# Side-chain swaps in a minibinder against Cystatin-11

The binder covers two neighbouring surfaces of mammalian Cystatin-11: a largely apolar helix near the N-terminus, and a patch of aromatic and aliphatic side chains with an arginine beside it. The first helix of the 63-residue binder lies mainly across the patch, and the second runs along the apolar helix. All structures here are computed, and every statement about binding rests on a prediction of the interface rather than a measurement.

Target sequence: MMAEPWQALQLLLAILLTLMALPYQARKKTFLSVHEVMAVENYAKDSLQWITDQYNKESDDKYHFRIFRVLKVQRQVTDHLEYHLNVEMQWTTCQKPETTNCVPQERELHKQVNCFFSVFAVPWFEQYKILNKSCSSD

Starting binder: NLFRIAVKKQIYLNKMDVADLEIELRRVERETGDKNSEEAREIRFAIRMLEGAIAILEDILRQ

Predicted starting complex, target first:
């Protein structure tokens, strides 16, 4: 059957409202400073969680890692999202299959790895891929 | 389907823009000391337009 004409008008209205915001928006930024990293955690949260889950799935370590700090973020927006991230990851108190109440390990159980990730992300399609990974321990 | 995916994409991108503008709004309020500066009002206007667009797009997905 044919598309409903009023849905087309709703779509056109939504596009118009989006365009009215263009003069004031900052979404053309390709690179983010360190001071903007906390904001990236808000809207890159799904990507960061996916990376963490993937790293832990592939790791043979006894304890799960969590991203402790995001040091640097580069974001590119084209037909997908691409992130280039420098992160610090630390062991938590959680072991597989635990996923809740994971706090950082302390003292003799403290372990940190520093990782670079390049990530392809299409969150609206739930598609993620690690393009590059480089990790080192301290 | 492809139409619903495109709508979801636009919702996601608009939410990302709102988050960026909220950061910019906090910066402007901090630097001017004035929540009602012209720049702050312009940023709030843009946020409201994007939130309106998000609401319409979300309504389309419910149909």
């Amino acid at each position: 059957m044919m598309a409903e004409p009023w849905q087309a008008l709703q779509l056109l209205l939504a596009i118009l409202l989006t365009l009215m915001a263009l003069p004031y928006q900052a979404r053309k930024k390709t690179f983010l400073s360190v001071h903007e990293v906390m904001a990236v955690e808000n809207y890159a949260k799904d990507s960061l969680q996916w990376i963490t889950d993937q790293y832990n799935k592939e790791s043979d370590d006894k304890y799960h890692f969590r991203i402790f700090r995001v040091l640097k973020v580069q974001r590119q927006v084209t037909d997908h999202l691409e992130y280039h991230l420098n992160v610090e990851m630390q062991w938590t108190t959680c072991q597989k299959p635990e996923t809740t109440n994971c706090v950082p390990q302390e003292r003799e159980l403290h372990k940190q790895v520093n990782c670079f990730f390049s990530v392809f992300a299409v969150p609206w399609f739930e598609q993620y891929k690690i393009l590059n990974k480089s990790c080192s321990s301290d | 389907n492809l139409f619903r995916i495109a709508v979801k994409k636009q919702i996601y991108l608009n939410k990302m823009d709102v988050a960026d503008l909220e950061i910019e709004l906090r910066r402007v309020e901090r630097e001017t000391g004035d929540k009602n500066s012209e720049e702050a009002r312009e940023i709030r206007f843009a946020i409201r337009m994007l939130e309106g667009a998000i609401a319409i797009l979300e309504d389309i997905l419910r149909q």

Each step applies one or more swaps to the reference, the best design so far, which is initially the starting binder. Residues belong to the binder unless marked as the target's.

1. D20W replaces a first-helix aspartate that forms a salt bridge with target R75. The swap is predicted to destabilize the complex and is dropped. The tryptophan lies against target K28, L32 and R75, but this packing probably cannot repay the loss of the charge pair.

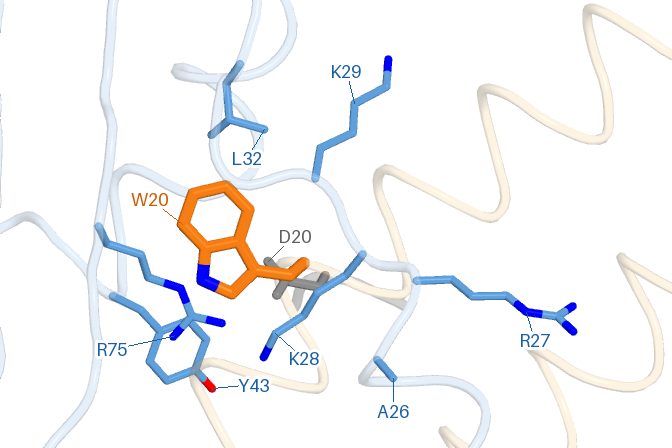
D20W near target K28, L32, Y43 and R75, with the old side chain gray, the new one orange and target residues blue. Dashes in these pictures mark polar contacts in a single prediction; the discussion ignores those that don't recur across predictions.

2. K9Y, L57I and I60Y alter both helices: K9 rests on target W124, L57 on target A14, and I60 on target Q10 and L11. Strong destabilization is predicted, and the reference stands. The variant cannot be placed reliably on the target, so contacts cannot show which swap is responsible.

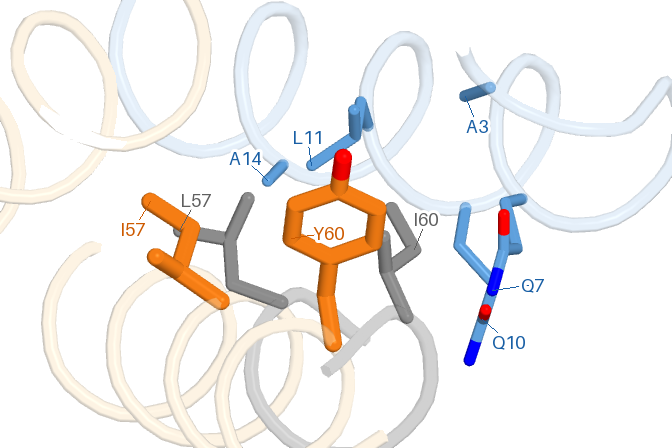
I60Y and L57I beside target Q7, Q10, L11 and A14.

3. I23L changes a first-helix residue that touches target A39. Predicted stability is essentially unchanged, and isoleucine stays. Leucine meets the same alanine, suggesting that the position of the branch matters little here.

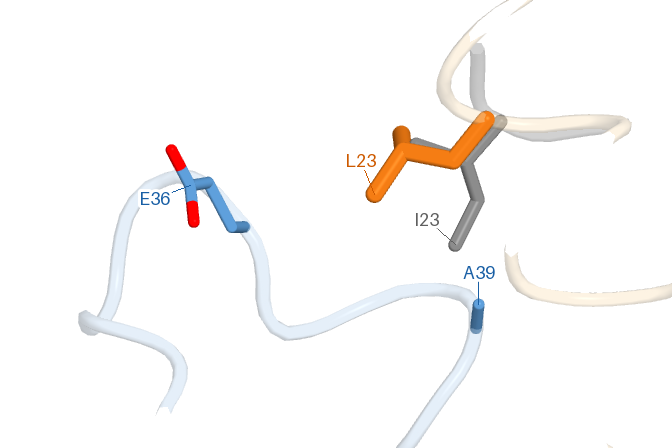
I23L beside target E36 and A39.

4. Y12F, D20E and I60L come together. Y12, in the first helix, hydrogen-bonds to the backbone of target Y43 and sits against target L81, P123 and W124; D20 pairs with target R75, and I60 touches target Q10 and L11. The set is predicted to be about neutral and is not kept. F12 trades the hydrogen bond for packing against target Y43, and L60 also reaches target Q7. E20 keeps the salt bridge but approaches the like charge of target E36, so small gains and costs may cancel.

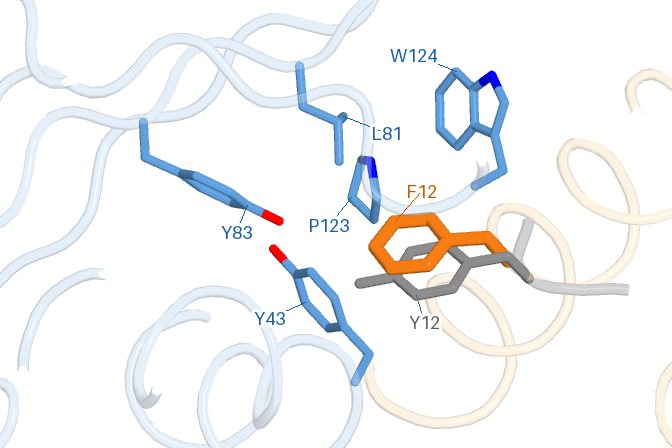
Y12F among target Y43, L81, P123 and W124.

5. Y12F is paired this time with I23A and E24D. Y12 occupies the aromatic patch, I23 touches target A39, and E24 has no consistent partner. The combination is predicted to stabilize the complex and becomes the reference. F12 nestles among target Y43, L81, P123 and W124, A23 meets target H35, and D24 remains unengaged. The tyrosine hydroxyl appears dispensable, though no single swap can be credited.

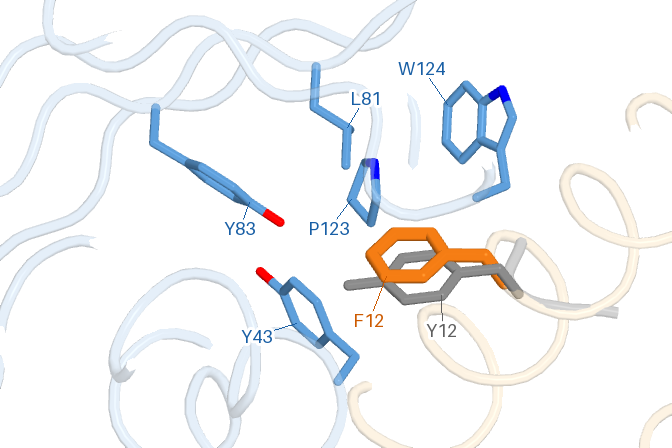
Y12F with target Y43, L81, Y83, P123 and W124.

6. D17E lengthens a first-helix acid that only grazes target Q25. The prediction is a less stable complex, so aspartate stays. E17 packs against and hydrogen-bonds to that glutamine, while E42 gains a salt bridge with target R27. These added contacts do not explain the result.

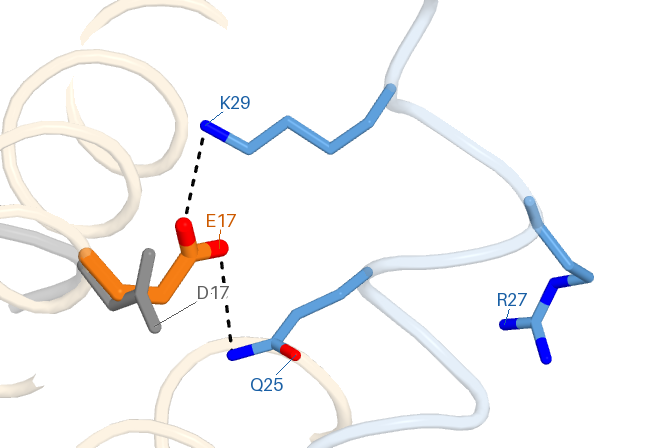
D17E near target Q25, R27 and K29.

7. K8I, M16Y and R26K all fall in the first helix. K8 leans on target W124, M16 spans target Y43, R75 and V77, and R26 makes no lasting contact. Together they are predicted to destabilize the complex greatly and are discarded. I8 hardly reaches the tryptophan, and Y16 exchanges target V77 for target L81, which F12 no longer touches. The rigid ring may crowd F12, but its effect is not isolated.

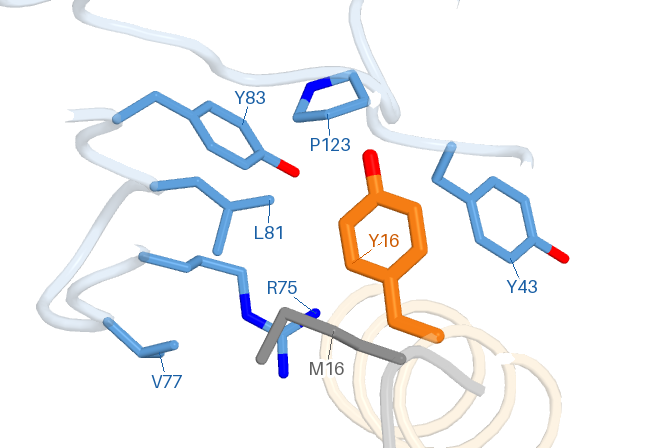
M16Y among target Y43, R75, V77 and L81.

8. K8M accompanies the second-helix swaps E42D and M49V. K8 contacts target W124, E42 target Y24, and M49 target L17 and M20. The complex is predicted to lose stability, leaving the reference in place. M8 and D42 keep those partners, and F3 gains contacts near the target's N-terminus, but V49 misses target M20. Valine's poor fit to helical backbones may contribute.

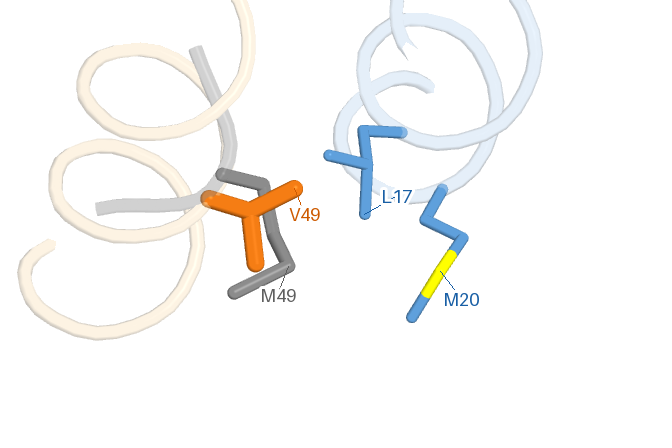
M49V beside target L17 and M20.

9. L13M replaces a first-helix leucine in faint contact with target V77. No appreciable change in stability is predicted, and leucine is retained. Methionine reaches target W124 while A23 loses target H35, possibly an even trade.

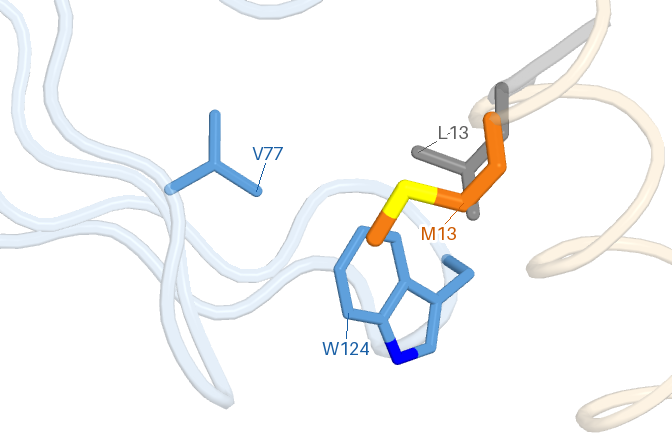
L13M near target V77 and W124.

10. E22G, F45Y and A46L span both helices. E22 brushes target N42, F45 brushes target M20, and A46 sits against target A21 and Y24. This set is predicted to destabilize the complex and is set aside. Y45 engages the methionine more fully and L46 keeps the alanine's partners, while G22 has none. Glycine may loosen the first helix, or leucine may be too bulky for its site.

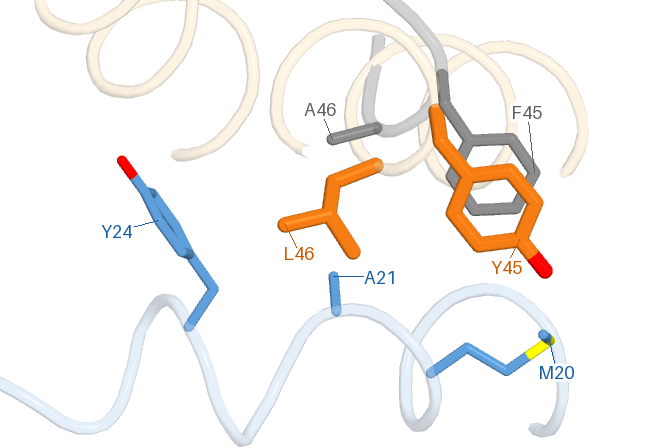
A46L and F45Y beside target M20, A21 and Y24.

11. L57F enlarges a second-helix residue resting on target A14. Stabilization is predicted, and the variant becomes the reference. Phenylalanine keeps that contact and extends to target L11, so the ring probably covers more of the apolar helix.

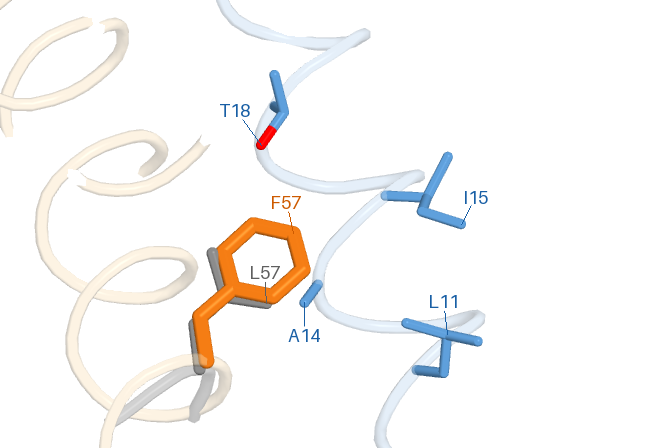
L57F beside target L11, A14, I15 and T18.

12. D24E, I60T and Q63H are combined. D24 skims target A26, I60 lies on target Q10 and L11, and the terminal Q63 hydrogen-bonds to target Q7 and Q10. The swaps are predicted to destabilize the complex, and none is carried forward. E24 has no regular partner, T60 retains only target L11, and H63 loses the hydrogen bonds. A looser hold on the target's glutamines is a plausible cause.

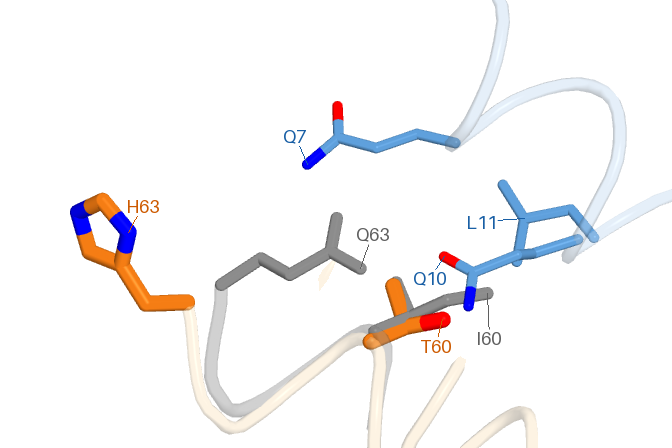
I60T and Q63H near target Q7, Q10 and L11.

13. K9N, M16Y and A19W face the aromatic patch, where K9 touches target W124, M16 target Y43 and R75, and A19 target A39 and Y43. The predicted destabilization is large, and the reference is unchanged. No dependable binding arrangement emerges. Two bulky rings may overfill this face, and asparagine may be too short to cover the target's tryptophan.

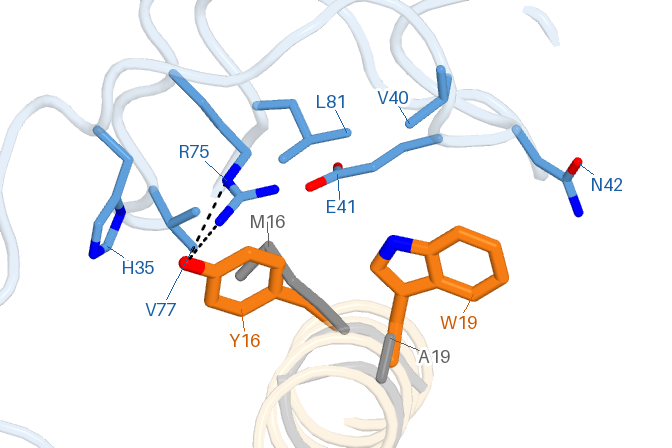
M16Y and A19W near target H35, N42, R75, V77 and L81.

14. M49R exchanges the methionine lying on target L17 and M20 for arginine. This single swap is predicted to destabilize the complex severely and is rejected. Arginine touches the same residues, which suggests that the cost comes from placing a charge against apolar side chains.

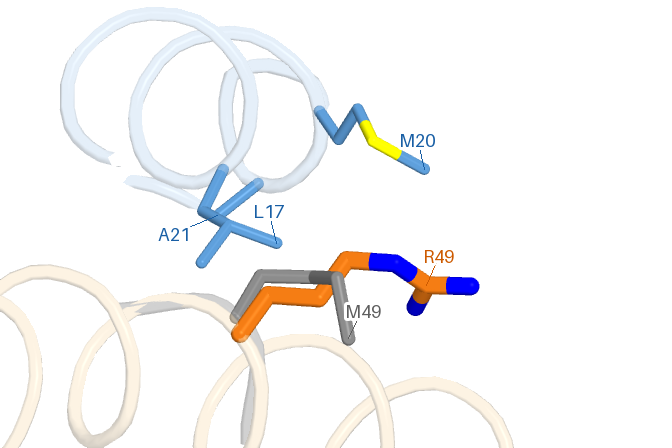
M49R beside target L17, M20 and A21.

15. D17G, M49A and G52M are made together. In the current reference, D17 hydrogen-bonds to target Q25, M49 covers target L17 and M20, and G52 scarcely reaches target L17. The complex is predicted to gain stability, and all three enter the reference. G17 gives up the hydrogen bond, while A49 and M52 both contact target L17. Moving the methionine one turn along may preserve apolar cover while ridding the second helix of a glycine, although the contributions cannot be separated.

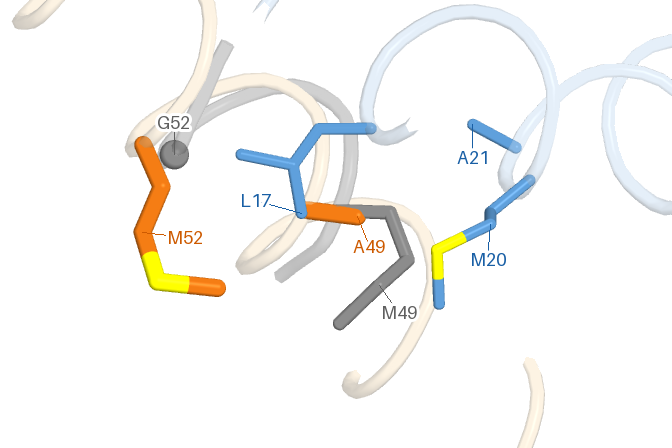
M49A and G52M beside target L17, M20 and A21.

16. K9N, L50H and D59H affect K9 on target W124, L50 on target A21, and D59, which hydrogen-bonds to target Q10. They are predicted to destabilize the complex sharply and are not adopted. The binder's placement is too uncertain to assign contacts. Shortening K9 or setting a polar ring against the apolar helix could each be costly.

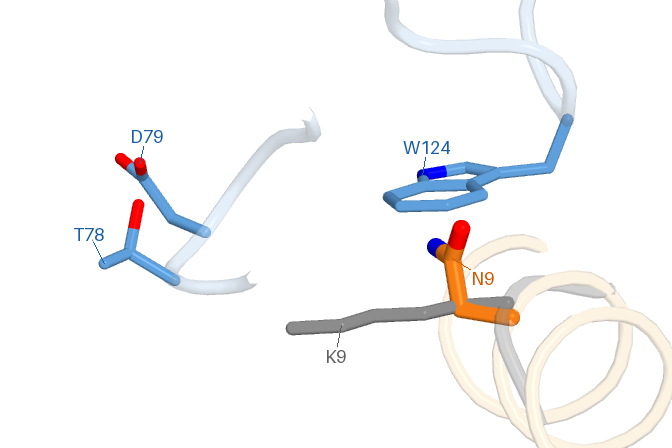
K9N, overlaid on the reference pose, near target T78, D79 and W124.

17. R30T shortens a first-helix arginine that hydrogen-bonds to target H35. Stability is predicted to hold about level, and the reference is kept. Threonine makes no persistent contact, so that hydrogen bond probably adds little.

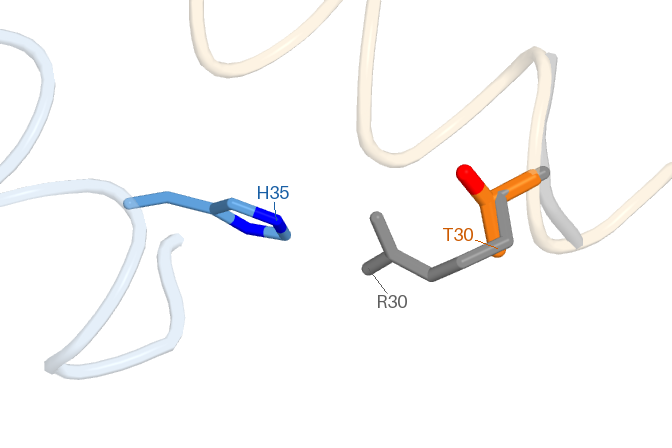
R30T near target H35.

The best design is that of step 15, which carries Y12F, D17G, I23A, E24D, M49A, G52M and L57F. Its interface is modelled with confidence, and its complex is predicted to be far more stable than the starting one.

Final binder: NLFRIAVKKQIFLNKMGVADLEADLRRVERETGDKNSEEAREIRFAIRALEMAIAIFEDILRQ

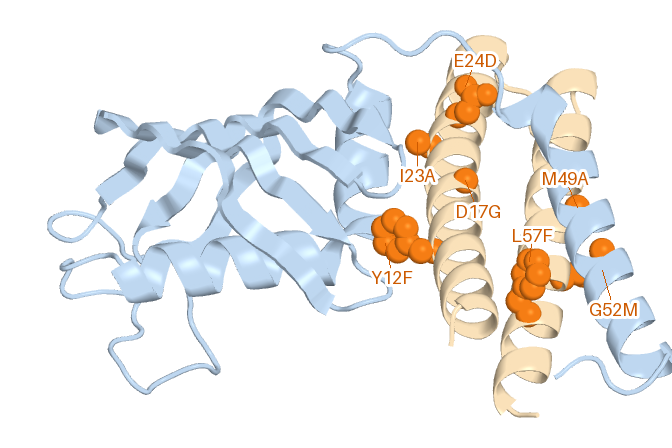
The final complex, with the target pale blue, the binder pale orange and side chains that differ from the start as orange spheres.

Over the target's aromatic patch, the predictions favor an aromatic ring at binder position 12, with no need for a hydroxyl, and an acid at 20 to pair with target R75. They also support keeping lysine at 9 against target W124, flexible methionine at 16 and small alanine at 19. Every variant altering any of these three is predicted to be much less stable, though each carries other swaps too.

Along the target's apolar helix, the predictions favor phenylalanine at 57 and uncharged cover for target L17, supplied by alanine at 49 with methionine at 52. Combined swaps also point to keeping alanine at 46, aliphatic residues at 50 and 60, and hydrogen-bonding partners for the target's glutamines at 59 and 63. They argue most directly against arginine at 49, tryptophan at 20 and glutamate at 17, each of which touches the target yet lowers predicted stability.